# Mutating a minibinder against the thioesterase THEM4

This site on the acyl-coenzyme A thioesterase THEM4, from a gammaproteobacterium, poses a mixed chemical problem. An exposed strand edge offers backbone hydrogen bonds, while the helix beside it runs from glycines through hydrophobic side chains to a pair of aspartates.

Target sequence: MLTSLDQPSTMDDEMNKLRSDANNCFVCGPENPIGLKLIFSIGDDDICRSTFTPAENHCGYDGVTHGGIIFSALDDVMANWLFLKGFKAFTAKCEVRYRDALPIGTPVGLEGHCLKQRARLTLMRGLLIRNDSDKVVAEAEASFMLSGEPI

Starting 67-residue minibinder: NEEEEERTFIFKFPNGSVEVKIKVKNEKDIRVTVTFDADDEDEYEKARKAFWKYVFRAFAAFGPYVQ

This is the structural model for those sequences.
């Protein structure tokens, strides 16, 4: 039984419009043909999470995940905490500390949470964790500026 | 701990810039900091696109140590 979906194509257009400025994002954009297409959610603990497994075409050195992939994933898990809270924001500054190599084919978890909010500034922390050992591969801290009204 | 390599890349455009700073202390402590300086959201979007266009070059100097 469809309770509120009489015209799925019209609803699809509104959803596309709501995400049109990120539909080609390398990390979470559903329309980026080479993108990771990660989906983020915020749990009851107020942490934004996703998972992914780097593939061969994400390598830097043979068998090792390129640092740009890791940077992008960490930036986006933090940005999506803001997006899922209903805010448009942009990264003012993002620092990633790389602590270990990430072999291709290793499943990881991404975590992003808010450290502090002050006026239009939001400070976020991110972690990229190997699922096979719970070891932190990289960590991030970033400042985001809120852009105008909440979504 | 005493020896630290640092490289800075600055990408400039008419109304903003992106700074990428890479600090290498050792193979388990590499820090990449990206700072966006833009006047508005349109210039931010241009800065973000420019960052992605050049990210591999910025990481090539130090990123492969851990990646």
């Amino acid at each position: 039984m469809l309770t509120s979906l009489d015209q799925p194509s019209t609803m699809d257009d509104e959803m596309n419009k709501l995400r049109s400025d990120a539909n080609n994002c390398f990390v979470c954009g559903p329309e980026n043909p080479i993108g990771l297409k990660l989906i983020f959610s915020i749990g009851d603990d107020d942490i934004c999470r996703s998972t992914f497994t780097p593939a061969e075409n994400h390598c830097g050195y043979d068998g090792v995940t390129h640092g740009g992939i890791i940077f992008s994933a960490l930036d986006d898990v933090m940005a999506n905490w803001l997006f899922l809270k209903g805010f448009k924001a942009f990264t003012a500054k993002c620092e990633v500390r790389y602590r270990d190599a990430l072999p291709i084919g290793t499943p990881v978890g991404l975590e992003g949470h808010c450290l502090k909010q002050r006026a239009r500034l939001t400070l976020m922390r991110g972690l990229l964790i190997r699922n096979d050992s719970d070891k932190v591969v990289a960590e991030a801290e970033a400042s985001f500026m809120l852009s105008g009204e909440p979504i | 701990n005493e020896e630290e390599e640092e490289r800075t890349f600055i990408f400039k455009f008419p109304n903003g810039s992106v700074e990428v700073k890479i600090k290498v202390k050792n193979e388990k402590d590499i820090r990449v900091t990206v700072t966006f300086d833009a006047d508005d959201e349109d210039e931010y979007e241009k800065a973000r696109k420019a960052f992605w266009k050049y990210v591999f070059r910025a990481f090539a100097a130090f990123g492969p140590y851990v990646q």

The binder's third strand pairs with the target from Ala92 to Tyr98, and its helix lies across target Gly68, Phe71 and Asp75. All structures and outcomes here are predictions from models, untested by experiment. Each mutant is built on and compared with the reference, the best design so far. Mutations are always in the binder.

## Lysine 28 to alanine, valine 32 to leucine

Changing lysine 28 to alanine and valine 32 to leucine is predicted to weaken binding. Loop residue 28 loses its salt bridge to target Asp100. On the pairing strand, Leu32 keeps target Phe71 but loses Tyr98. Either loss could be responsible.

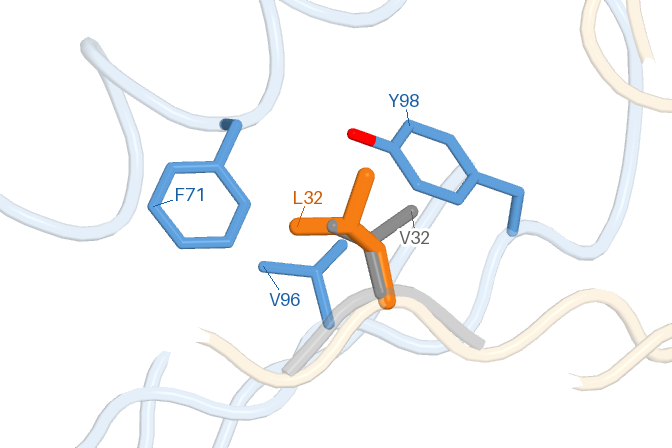
Valine 32 to leucine, with the old side chain gray, the new one orange and target Phe71, Val96 and Tyr98 blue. Each close-up shows one of several predicted models, with close polar atoms joined by dashes; the text follows the consensus of the predictions, so the two can differ.

## Arginine 31 to glutamine, glutamine 67 to glutamate

The mutant combining arginine 31 to glutamine with glutamine 67 to glutamate ranks lower. Strand residue 31 replaces a like-charge approach to target Arg97 with hydrogen bonds to Glu95 and Arg97. The binder's terminal Glu67 keeps target Val64 and adds Tyr61. These apparently favorable contacts do not explain the result.

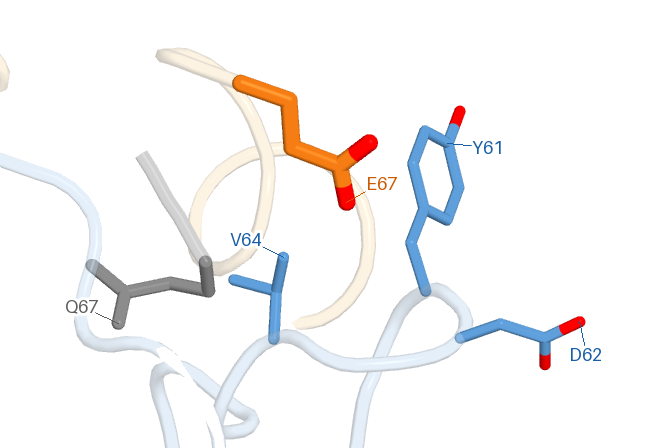
Glutamine 67 to glutamate near target Tyr61, Asp62 and Val64, with the old binder superposed on the new pose.

## Tyrosine 65 to glutamate

Mutating tyrosine 65 to glutamate is predicted to be harmless, leaving the ranking about level. Neither side chain at this loop position holds a steady target contact, although binder Val66 comes off target Tyr98. The starting design remains the reference.

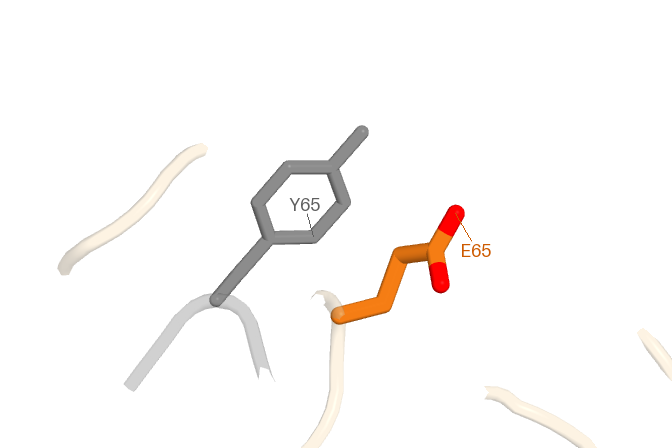
Tyrosine 65 to glutamate, with no target residue near enough to draw.

## Lysine 12 to proline, phenylalanine 51 and tryptophan 52 to leucine

Together, lysine 12 to proline, phenylalanine 51 to leucine and tryptophan 52 to leucine are predicted to strengthen binding, and all three enter the reference. On the helix, Leu51 keeps target Phe71 and adds Asp75, while Leu52 trades target Ser72 for Phe26, Gly68 and Ile69. Pro12, in the first strand, makes no lasting target contact. The smaller leucines may seat the helix better, but no mutation can be credited alone.

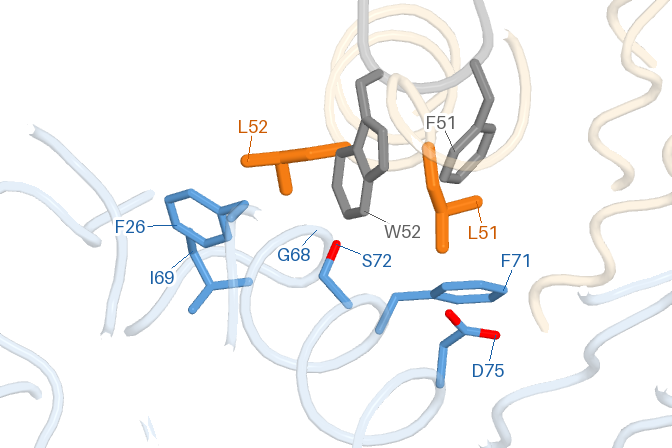
Tryptophan 52 and phenylalanine 51 to leucine, among target Phe26, Gly68, Ile69, Phe71, Ser72 and Asp75.

## Arginine 48 to leucine

With arginine 48 changed to leucine, the design is predicted to bind far more weakly. In the reference, this helix arginine forms a salt bridge with target Asp76 and rests against Phe90. Leucine holds neither contact, presumably lacking both the charge and the reach for this acidic patch.

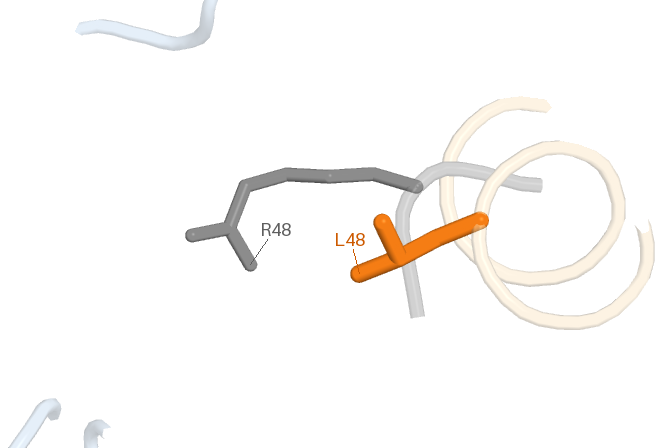
Arginine 48 to leucine, with the old binder superposed on the new pose and no target residue close enough to draw.

## Leucine 52 to asparagine, phenylalanine 59 to tryptophan

Pairing leucine 52 to asparagine with phenylalanine 59 to tryptophan is predicted to be harmful. Asn52 only grazes target Phe26 and gives up Gly68 and Ile69. Further along the helix, Trp59 retains target His66, Gly67, Gly68 and Tyr98. Lost hydrophobic packing at position 52 seems the likelier cause, though the tryptophan's bulk may contribute.

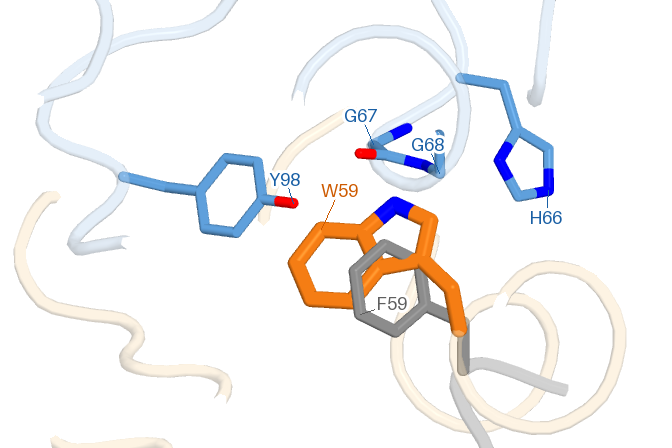
Phenylalanine 59 to tryptophan beside target His66, Gly67, Gly68 and Tyr98.

## Valine 34 to isoleucine, leucine 51 to phenylalanine, phenylalanine 56 to tyrosine

A mutant carrying valine 34 to isoleucine, leucine 51 to phenylalanine and phenylalanine 56 to tyrosine ranks far lower. Ile34 preserves its strand contacts, but the helix loosens: Phe51 merely brushes target Phe71, and Tyr56 skims target His66 while losing Gly68 and Ile69. Three larger side chains together may keep the surfaces from closing.

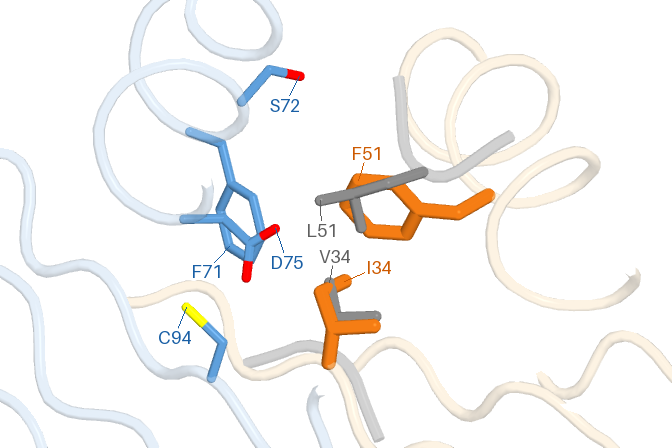
Valine 34 to isoleucine and leucine 51 to phenylalanine, with target Phe71, Ser72, Asp75 and Cys94.

## Arginine 31 to tyrosine, tyrosine 44 to tryptophan

Binding is predicted to weaken with arginine 31 to tyrosine and tyrosine 44 to tryptophan. Tyr31 still lies against target Arg97, now without the like charge. On the helix, Trp44 reaches target Ala92 and Met145 but forfeits the hydrogen bond to the Thr91 backbone. Binder Lys28 also loses its salt bridge, so polar losses may outweigh the new packing.

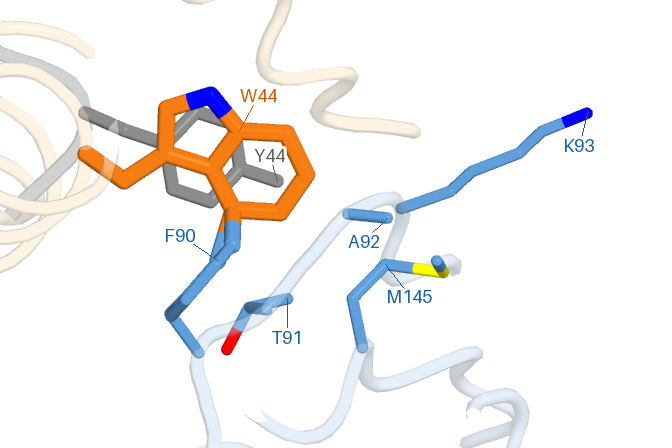
Tyrosine 44 to tryptophan among target Phe90, Thr91, Ala92, Lys93 and Met145.

## Valine 32 to isoleucine, arginine 48 to methionine

Changing valine 32 to isoleucine and arginine 48 to methionine is predicted to be harmful. Ile32 keeps the valine's contacts, whereas Met48 loses target Asp76 and Phe90. Methionine is long and flexible but neutral, which suggests that length cannot substitute for charge here.

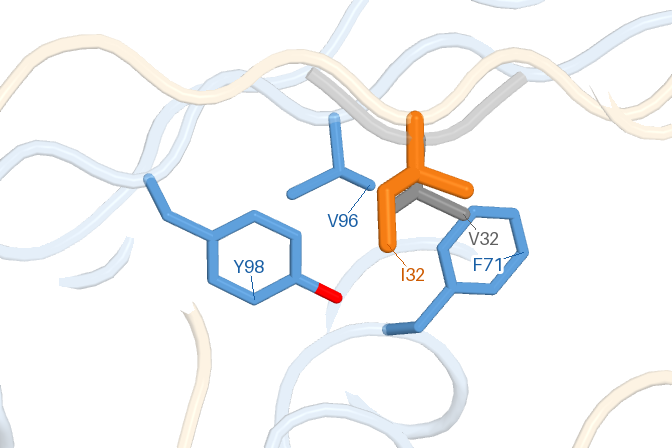
Valine 32 to isoleucine beside target Phe71, Val96 and Tyr98.

## Aspartate 29 to glutamate, glutamate 41 to asparagine

The combination of aspartate 29 to glutamate and glutamate 41 to asparagine ranks lower. Despite keeping its charge, strand residue 29 loses the salt bridge to target Arg97, and binder Lys28 parts from target Asp100. On the helix, Asn41 keeps target Phe90 but loses Ser147. One possible cause is that the extra methylene of Glu29 misplaces its carboxylate.

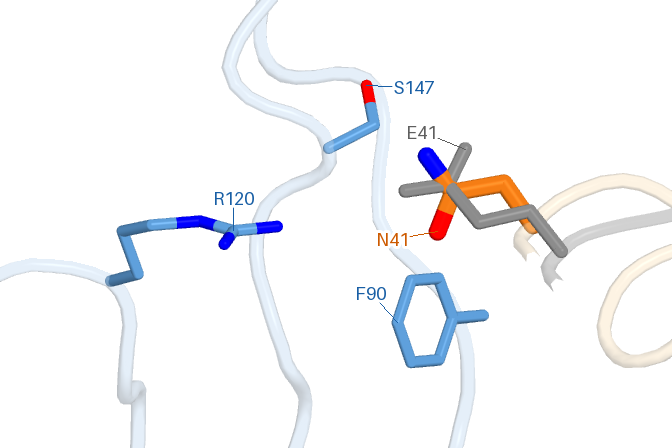
Glutamate 41 to asparagine near target Phe90, Arg120 and Ser147.

## Lysine 28 to leucine, arginine 48 to methionine

Lysine 28 to leucine with arginine 48 to methionine is predicted to weaken binding greatly. The salt bridges to target Asp100 and Asp76 both disappear, and neither replacement packs firmly. The drop exceeds that of the earlier Met48 mutant, hinting that Lys28 matters too, although the comparison does not isolate it.

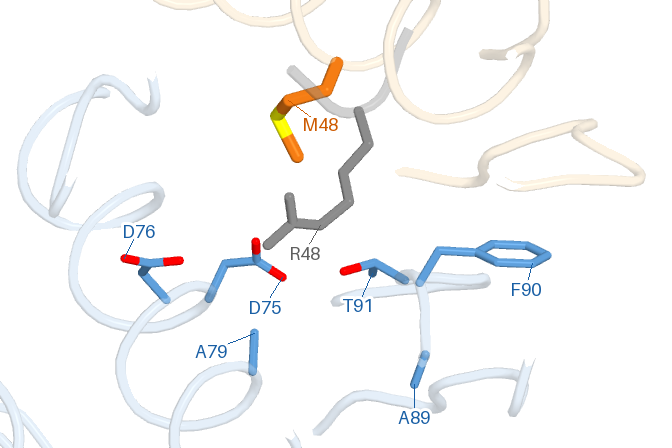
Arginine 48 to methionine, with target residues including Asp75, Asp76, Phe90 and Thr91.

## Arginine 48 to isoleucine

On its own, arginine 48 to isoleucine ranks lower. Like leucine and methionine, isoleucine finds no steady partner on the target. The shared loss of the Asp76 salt bridge again points to a need for positive charge.

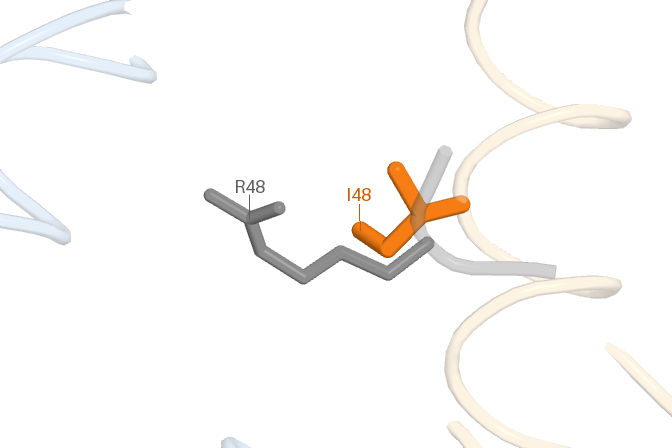
Arginine 48 to isoleucine, with the old binder overlaid on the new pose and no target residue within drawing range.

## Aspartate 29 to tryptophan

The aspartate 29 to tryptophan mutant is predicted to bind more weakly. The indole settles against target Tyr98, but the salt bridges to Arg97 and Asp100 are lost. Binder Ile30 and Phe59 also stop packing against that tyrosine, so the new ring appears to displace existing contacts.

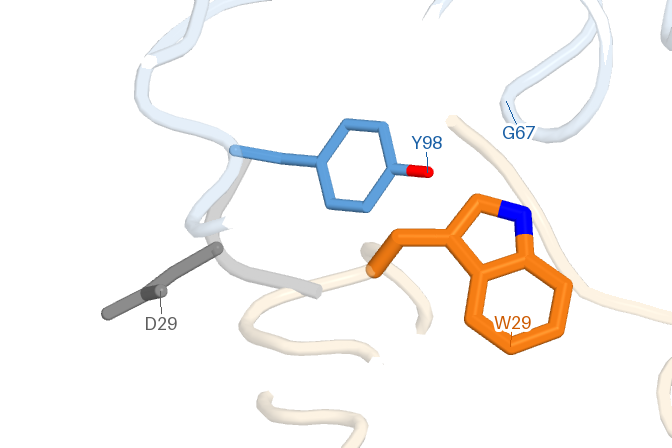
Aspartate 29 to tryptophan near target Gly67 and Tyr98, with the old binder overlaid on the new pose.

## Tyrosine 65 to glutamate on the current reference

Made alongside Pro12, Leu51 and Leu52, tyrosine 65 to glutamate is predicted to be helpful and joins the reference. Glu65 itself only grazes target Tyr61, but binder Pro64 gains a backbone hydrogen bond to that residue. The benefit may come from a shift in the loop, and the earlier neutral result suggests that it depends on the surrounding sequence.

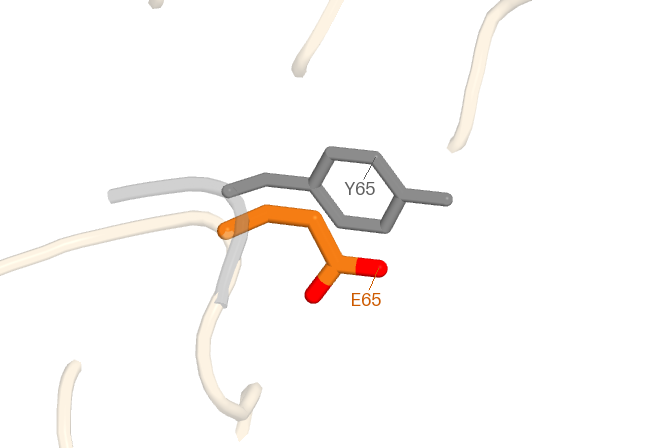
Tyrosine 65 to glutamate, with no target residue close enough to appear.

## Lysine 49 to glutamine, phenylalanine 56 to alanine

With lysine 49 to glutamine and phenylalanine 56 to alanine, the design is predicted to bind more tightly and becomes the reference. Helix residue 49 exchanges a hydrogen bond to the target's Asp21 backbone for packing against Cys25. Ala56 gives up target Gly68 and Ile69 and scarcely reaches His66. The contacts do not readily explain the gain, and the two effects cannot be separated.

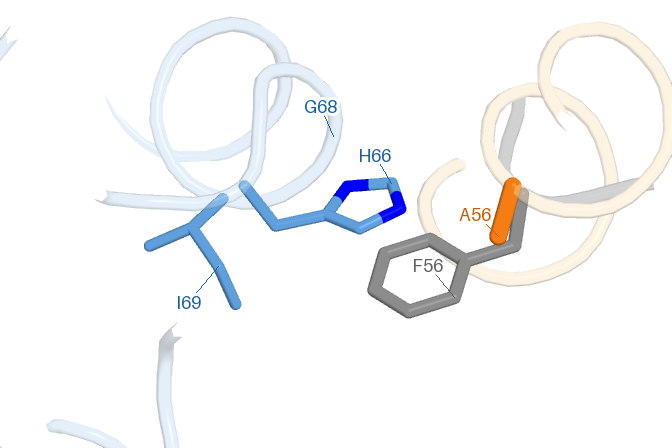
Phenylalanine 56 to alanine beside target His66, Gly68 and Ile69.

## Threonine 33 to isoleucine, tyrosine 44 to histidine

Mutating threonine 33 to isoleucine and tyrosine 44 to histidine is predicted to weaken binding. On the strand, Ile33 still lies against target Lys93 and Glu95 but has no hydroxyl to bond with the glutamate. His44 keeps target Phe90 and adds a hydrogen bond to the Thr91 backbone, which Tyr44 lacks in this reference. The lost threonine bond is a plausible cause, though the histidine may also cost something.

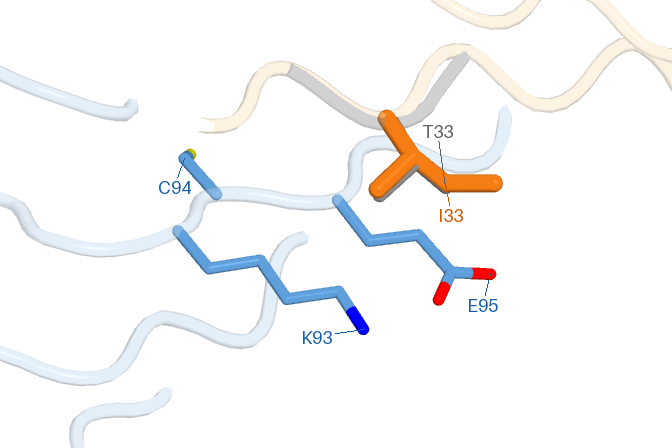
Threonine 33 to isoleucine against target Lys93, Cys94 and Glu95.

## Tyrosine 44 to histidine, phenylalanine 59 to leucine

Tyrosine 44 to histidine combined with phenylalanine 59 to leucine ranks lower. His44 again bonds to the target's Thr91 backbone, while Leu59 retains target Gly67 but loses His66 and Tyr98. Leucine may be too small to span those rings, although both His44 mutants rank lower and that residue could share the blame.

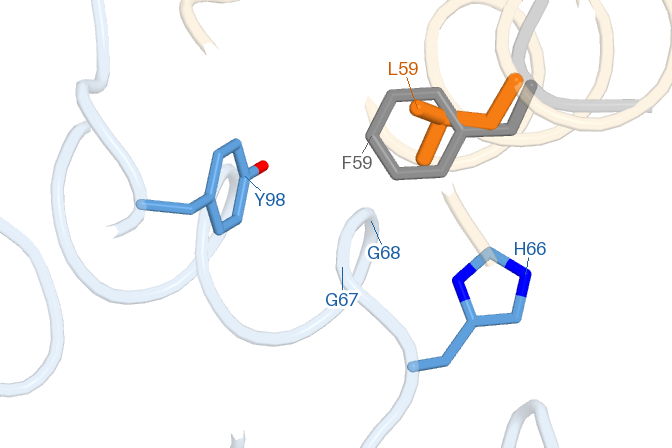
Phenylalanine 59 to leucine beside target His66, Gly67, Gly68 and Tyr98.

## The final design and what the target favors

The best design ranks far higher than the start. It carries lysine 12 to proline, lysine 49 to glutamine, phenylalanine 51 to leucine, tryptophan 52 to leucine, phenylalanine 56 to alanine and tyrosine 65 to glutamate.

Final sequence: NEEEEERTFIFPFPNGSVEVKIKVKNEKDIRVTVTFDADDEDEYEKARQALLKYVARAFAAFGPEVQ

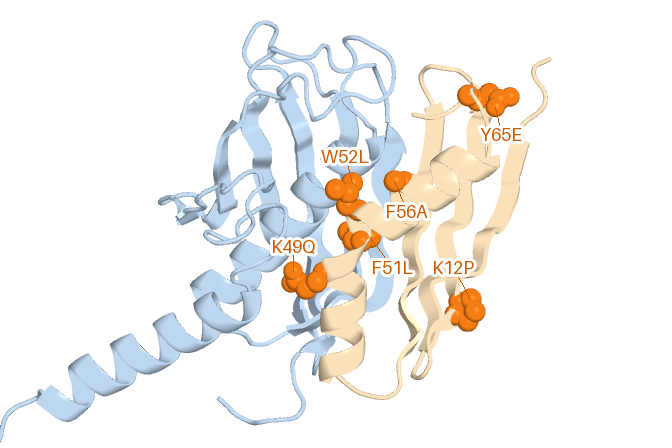
The final complex, with the target pale blue, the binder pale orange and the mutated side chains as orange spheres.

The predictions favor a binder whose residues 30, 32, 34 and 36 pair with the target's strand edge, with valines covering target Phe71 and Thr33 offering a hydroxyl to target Glu95. Around this core they favor complementary charges. The clearest case is Arg48 against target Asp75 and Asp76, while binder Lys28, Asp29 and Glu41 meet target Asp100, Arg97 and Arg120, respectively.

On the binder's helix, the preferred combination is leucine at 51 and 52, Gln49 with a small Ala56, and the aromatic Tyr44 and Phe59, though this evidence comes from grouped mutations. Glu65 suits the terminal loop in this setting. The predictions argue against trading salt bridges for hydrophobic side chains, lengthening residue 29, or adding bulk where the binder's helix meets the target's.